Engineer: The target is the HPt domain-containing protein from Cellulomonas aerilata: MGVVSGTPELIARLWARFQPLAVQRVGAVGEYVRAGTEGSDAMYEAARQAAHDLVGSLGSYGHPEGSVLAARLEELLGDRPGAMSAAARSEAQTLVASLEQEVGR

The starting nanobody, numbered sequentially along its chain, is: EVQLVESGGGLVQAGGSLRLFCAASGFTVSDYLIAWLRQAPGKRREWVALIIPGGKTYYADSVKDRFTISRDNAKNTVSLQMNSLKPEDTAIYFCARLQPTAKLLWGQGTQVTVSS

Predicted structure:
Amino acid sequence: MGVVSGTPELIARLWARFQPLAVQRVGAVGEYVRAGTEGSDAMYEAARQAAHDLVGSLGSYGHPEGSVLAARLEELLGDRPGAMSAAARSEAQTLVASLEQEVGR
Amino acid sequence: EVQLVESGGGLVQAGGSLRLFCAASGFTVSDYLIAWLRQAPGKRREWVALIIPGGKTYYADSVKDRFTISRDNAKNTVSLQMNSLKPEDTAIYFCARLQPTAKLLWGQGTQVTVSS
């Protein structure tokens, strides 16, 4: 009997465990971005935290381009509620759509 | 035309240092998110470090405290200082610009080989 350990298999198992959280976090960002000027301060705070957490986590679970997208989203959300310009919001919508596809795989 | 050209790769002994450069033409580096990614033989591409227009930097856990990304706006370059190199850092290193379409524009890559 031998114990076989594979890094790709381990990463896949970890991703399966954390994928629902990644989807939830992308959802929190998307909810705020889609709300636009009607987004609450609480939605902003959740979106900022979710974007920040995604930068650190997606690359660890085999989604390196997702971390790049999340970092841009964190920047576009700005440093306070309502900081997103119309142009920033338009780009953020594109990034959210791309992240939704990435994490849904 | 819009281009990214990496340079500075080479062979280095474990524990050594190397500095990579990403030269941009056709755009201003400080206007975009610029990332370094790498791909080792037989492995998936992984992100390494990135810098956003505002200057904030991010690092993958595997390179944190050993690698430093920086931007030189006068030379229109982004660089990656790599210290305490390990054999597992051996890879082709790519510079990439995040486009508004959420796709990455890639350079050609530069080989880094860390010998034991």

Analyst: All structures and binding outcomes here come from prediction, not measurement.

Engineer: What does L50K/L104K do to the binder?

Analyst: It ranks worse, so the starting design stays as the reference. Binder L50 in CDR2 rests against target V68 and A71, and L104 in CDR3 lies against target E65. With both lysines, no reliable binding pose emerges. Burying charges in place of leucines may be costly, but the pair doesn't show which edit is responsible.

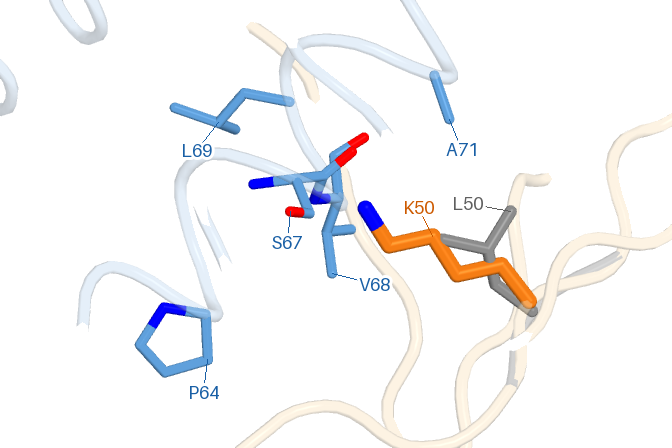
L50K is laid onto the earlier pose near target V68 and A71, with the old side chain gray, the new one orange and target residues blue. The close-ups each come from a single predicted structure, whose polar contacts are dashed; some don't hold up in repeat predictions, and the text doesn't count them.

Engineer: How about P100K, in CDR3?

Analyst: That is a predicted gain, and it becomes the reference. Proline and lysine both only graze target E91 and T94, so the contacts don't explain it. Attraction to the acidic E91, or a more flexible loop, might contribute.

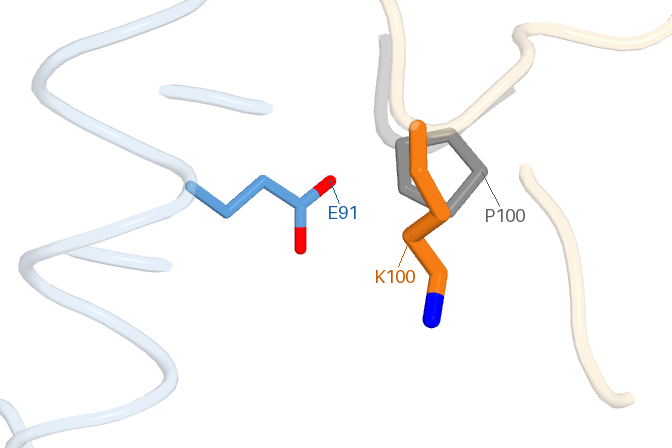
P100K is shown beside target E91.

Engineer: And P53V/L98F, in CDR2 and CDR3?

Analyst: The pair is expected to hurt badly and is dropped. Binder P53 only brushes target R72 and E75, while L98 sits against target L69 and R72. The edited binder cannot be placed with confidence. Phenylalanine may be too bulky there, or the loop may miss proline's rigidity.

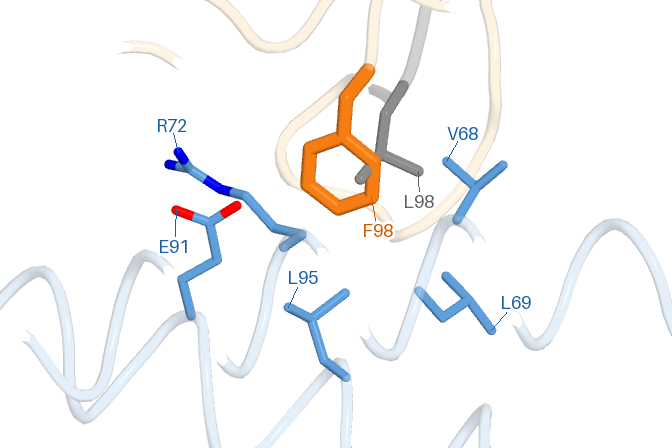
L98F appears among target V68, L69, R72 and L95.

Engineer: What happens with Y58R, in CDR2?

Analyst: It ranks better and joins K100 in the reference. The tyrosine touches target V55, A71 and E74 and hydrogen-bonds to E74. Arginine keeps the V55 contact and forms a salt bridge with E74. That charge pairing plausibly outweighs losing both the A71 contact and binder L50's contact with target V68.

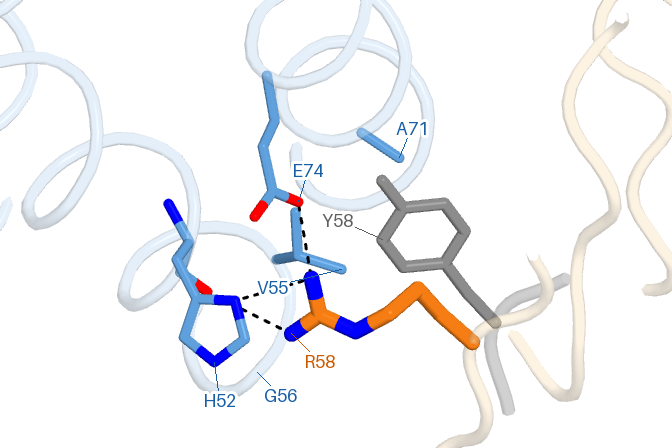
Y58R is drawn with target V55, A71 and E74.

Engineer: How does P53Q/L98F fare?

Analyst: The predicted loss is large, and the reference stands. There, binder P53 touches target E75 and L98 meets target L69 and R72, but the new design has no dependable pose. Two different replacements at 53 now give the same result alongside L98F, which casts suspicion on the phenylalanine without isolating it.

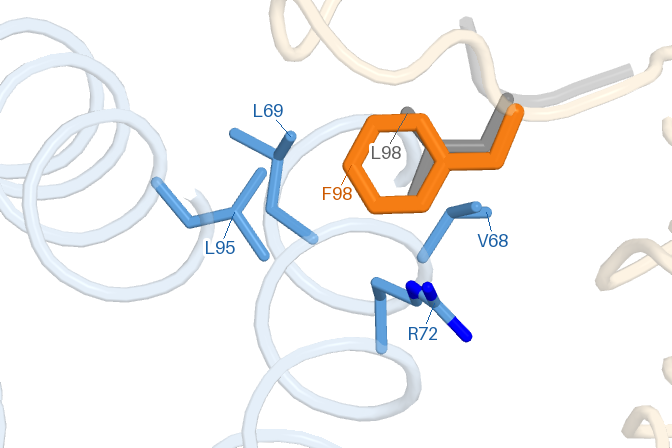
L98F is seen with target V68, L69, R72 and L95.

Engineer: What about L33I, in CDR1?

Analyst: It ranks about level, so L33 stays. Leucine contacts target V68, A71 and R72, and isoleucine retains A71 and R72. A similarly sized hydrophobic side chain seems to serve despite its different branching.

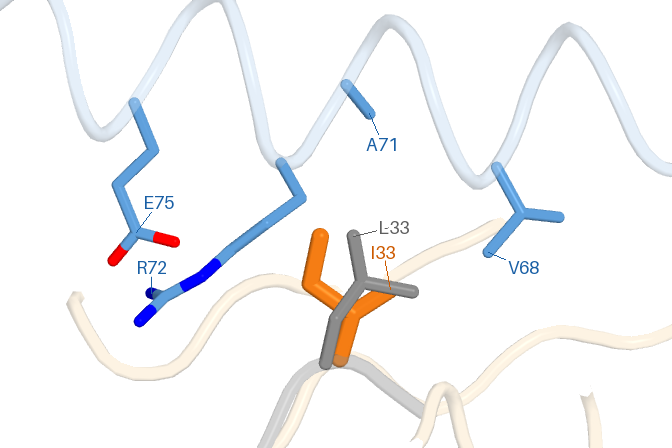
L33I is shown near target V68, A71 and R72.

Engineer: What comes of I52T/R58K, both in CDR2?

Analyst: The pair is predicted to strengthen binding greatly, and both edits enter the reference. Binder I52 simply leans on target E75, whereas threonine keeps that contact and adds a hydrogen bond. Nearby, the backbone of binder G54 gains a hydrogen bond to E75, and binder P53 shifts from E75 to target R72. K58, like the arginine, touches target V55 and pairs with E74. Better polar partners for E75 are a plausible cause, though neither edit is tested alone.

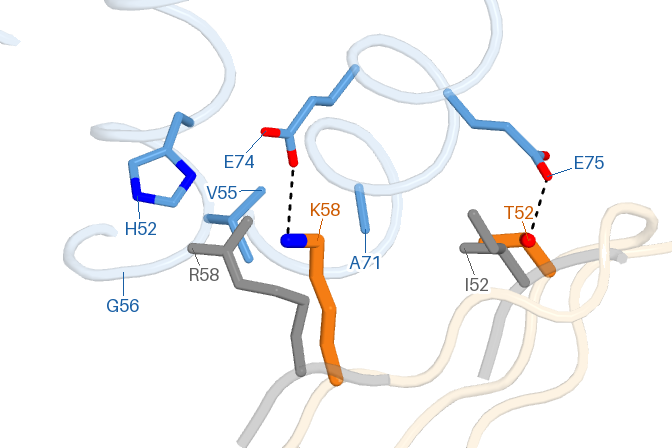
I52T and R58K appear with target V55, A71, E74 and E75.

Engineer: And T52N/T101I, spanning CDR2 and CDR3?

Analyst: That design ranks far worse and is set aside. Asparagine still touches and hydrogen-bonds to target E75, and either residue at 101 only skims target T94. The differences lie elsewhere: binder G54 loses its bond to E75, and framework W47 loses its contact with target P64 and its hydrogen bond to S67. Binder A102 gains a backbone bond to target S98. The interface may have shifted, through either edit or both.

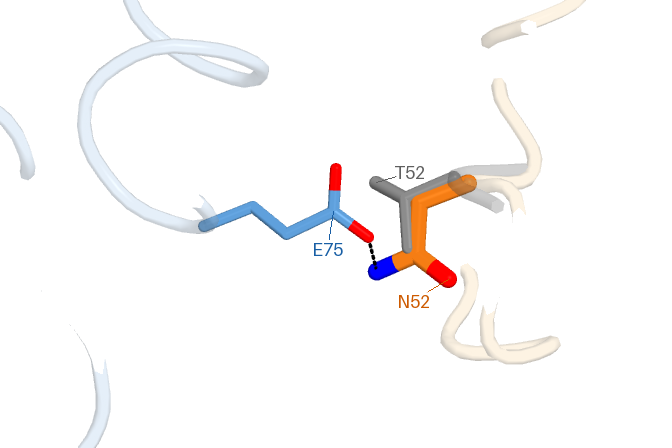
T52N is drawn beside target E75.

Engineer: What does L98F do on its own?

Analyst: Its predicted effect is strongly negative, so L98 is retained. Leucine fits against target L69 and R72, while phenylalanine yields no trustworthy pose. This edit alone could account for both earlier losses involving it, perhaps because a rigid ring cannot fit against this stretch of helix.

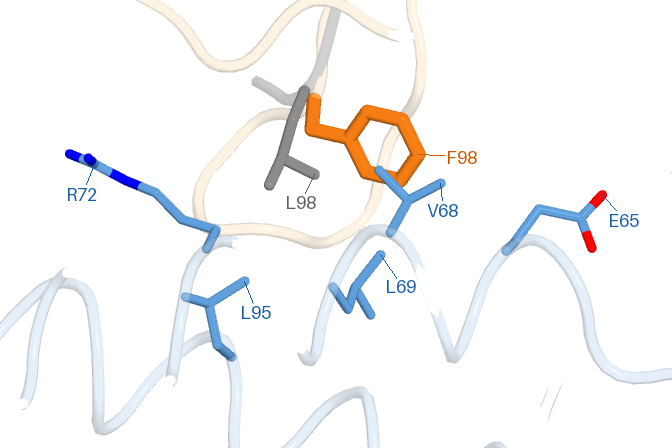
L98F is overlaid on the earlier pose near target V68, L69 and R72.

Engineer: And L104K by itself?

Analyst: It is predicted to weaken binding sharply and is not kept. Binder L104 lies against target E65, so lysine might look like a natural partner, yet no convincing complex is predicted. Leucine may be covering the nonpolar part of the glutamate side chain, a job for which a charged residue is less suited.

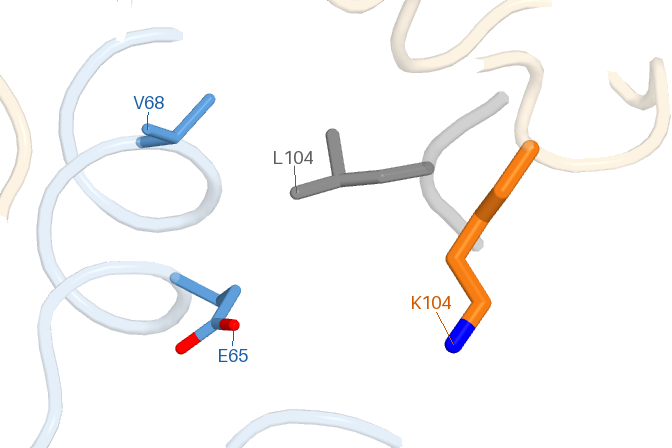
L104K is placed on the earlier pose beside target E65 and V68.

Engineer: Where does L50P/L98F land?

Analyst: It ranks far below the reference, which is unchanged. Binder L50 touches target A71 and L98 touches target L69 and R72, but the edited binder's position is too uncertain to read contacts. Proline could distort the strand, although L98F already causes a large predicted loss alone, so this says little about position 50.

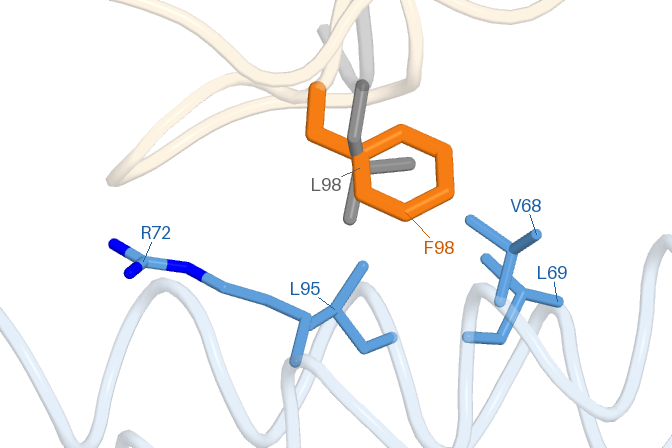
L98F is pictured with target V68, L69, R72 and L95.

Engineer: What is the effect of L104G?

Analyst: It is expected to hurt severely, and L104 stays. Glycine removes the side chain that meets target E65, and no reliable pose remains. With lysine also faring poorly, the position seems to need leucine's nonpolar bulk, though glycine may loosen the loop too.

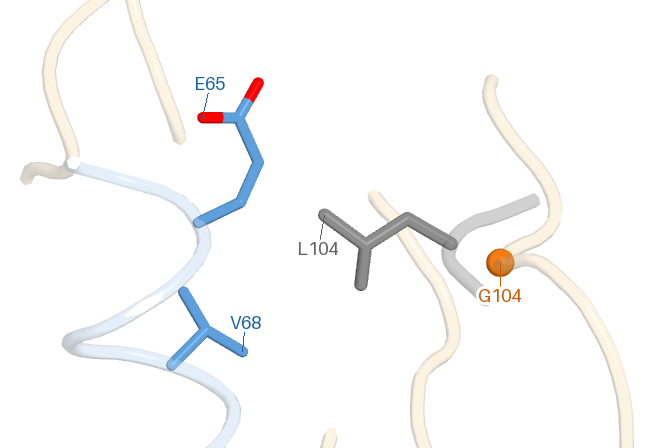
L104G is superimposed on the earlier pose near target E65 and V68.

Engineer: How does L33P compare?

Analyst: It brings a large predicted loss and is discarded. Of leucine's target partners, V68, A71 and R72, proline keeps only R72. Binder R45 loses its salt bridge to target E65, and binder W47 and G54 lose hydrogen bonds to target S67 and E75, though W47 gains contact with target V55. Since isoleucine is tolerated, proline's short reach or backbone constraint is the likely problem.

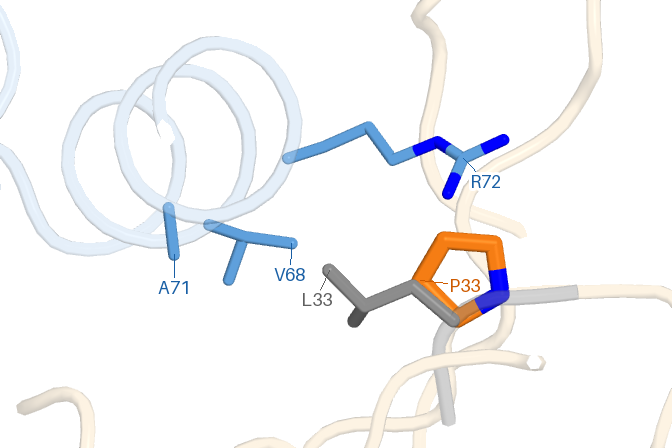
L33P appears with target V68, A71 and R72.

Engineer: What about T52Q?

Analyst: The predicted effect is roughly neutral, so T52 remains. Glutamine trades threonine's hydrogen bond to target E75 for bonds to target R72 and the A71 backbone, while touching R72 and E75. Binder K56 gains a salt bridge to E75, and binder A102 a backbone bond to target S98. However, binder G54 loses its E75 bond, and binder L33 and K58 lose contact with target A71 and V55, respectively. The changes appear to cancel.

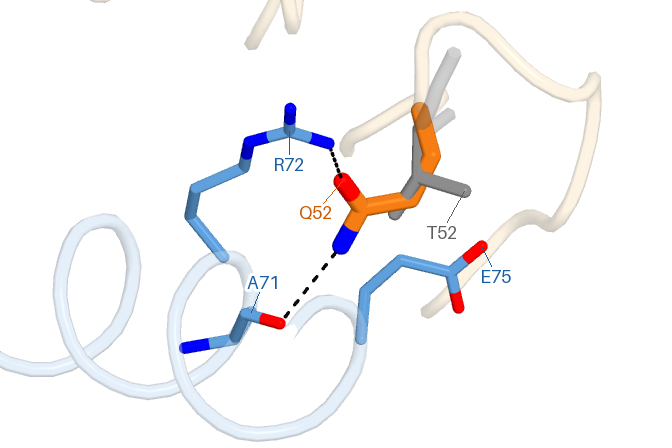
T52Q is shown among target A71, R72 and E75.

Engineer: How does T52A/P53R turn out?

Analyst: It ranks much worse and is not adopted. Alanine still touches target E75 but lacks threonine's hydrogen bond. Arginine at 53 contacts target R72, as proline does, and adds a backbone bond to E75, but it brings two positive charges together. Binder K100 loses the salt bridge to target E91 that it has in the reference, and also moves clear of R72. Framework L37 and W47 gain contacts with target P64 and V55. Either the missing hydroxyl or the repulsion could matter.

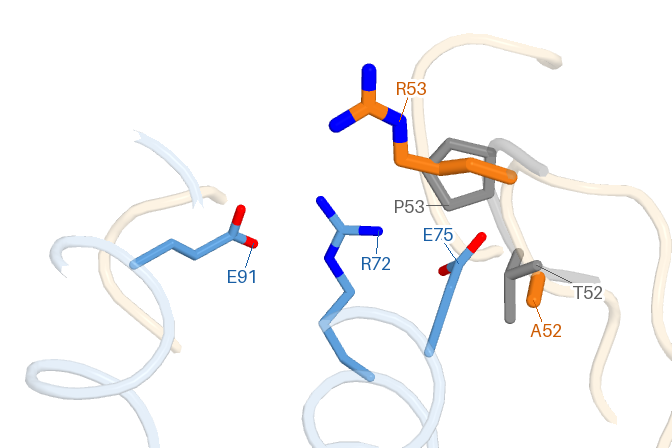
T52A and P53R are drawn with target R72, E75 and E91.

Engineer: And P53R alone?

Analyst: The ranking is essentially unchanged, and the reference keeps P53. Arginine again sits against target R72 despite the like charge and bonds to E75 through its backbone, and binder K100 undergoes the same changes. These are evidently tolerable, which points to T52A, alone or combined with R53, as the source of the previous loss.

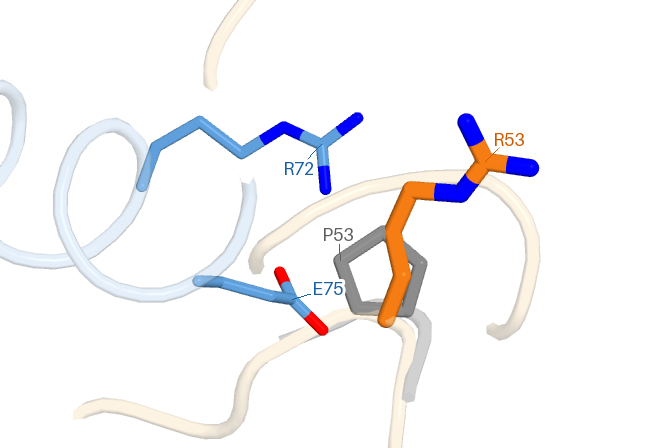
P53R is seen beside target R72 and E75.

Engineer: Which design is best overall?

Analyst: The one carrying I52T/Y58K/P100K, which ranks far better than the start and has a confidently predicted interface: EVQLVESGGGLVQAGGSLRLFCAASGFTVSDYLIAWLRQAPGKRREWVALITPGGKTKYADSVKDRFTISRDNAKNTVSLQMNSLKPEDTAIYFCARLQKTAKLLWGQGTQVTVSS

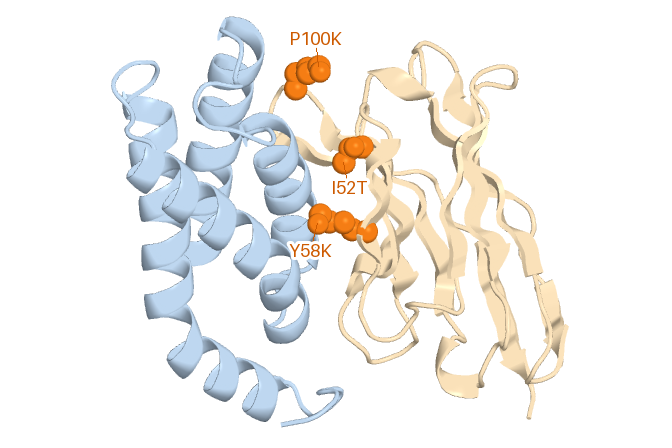
The whole final complex has the target in pale blue and the binder in pale orange, with side chains that differ from the start as orange spheres.

Engineer: What does this target want from a binder?

Analyst: The predictions favor aliphatic side chains against the target helix running through E65, V68, L69, A71 and R72, supplied by binder L33, A35, L50, L98 and L104. The framework supports them, with W47 on target P64 and S67, and R45 and W106 on target E65.

They also favor polar partners for the target's glutamates. At binder 58, a long, positive side chain pairs with E74. At 52, threonine hydrogen-bonds to E75 alongside the binder's G54 backbone, and glutamine does about as well through different bonds. Lysine is preferred to proline at 100, although its salt bridge to target E91 appears dispensable. Isoleucine at 33 and arginine at 53 are tolerated.

The predictions argue against phenylalanine at 98, lysine or glycine at 104, and proline at 33. Alanine or asparagine at 52 and lysine or proline at 50 are suspect, but appear only in paired edits. A nearby target glutamate is not, by itself, a reason to trade a well-seated leucine for a positive charge.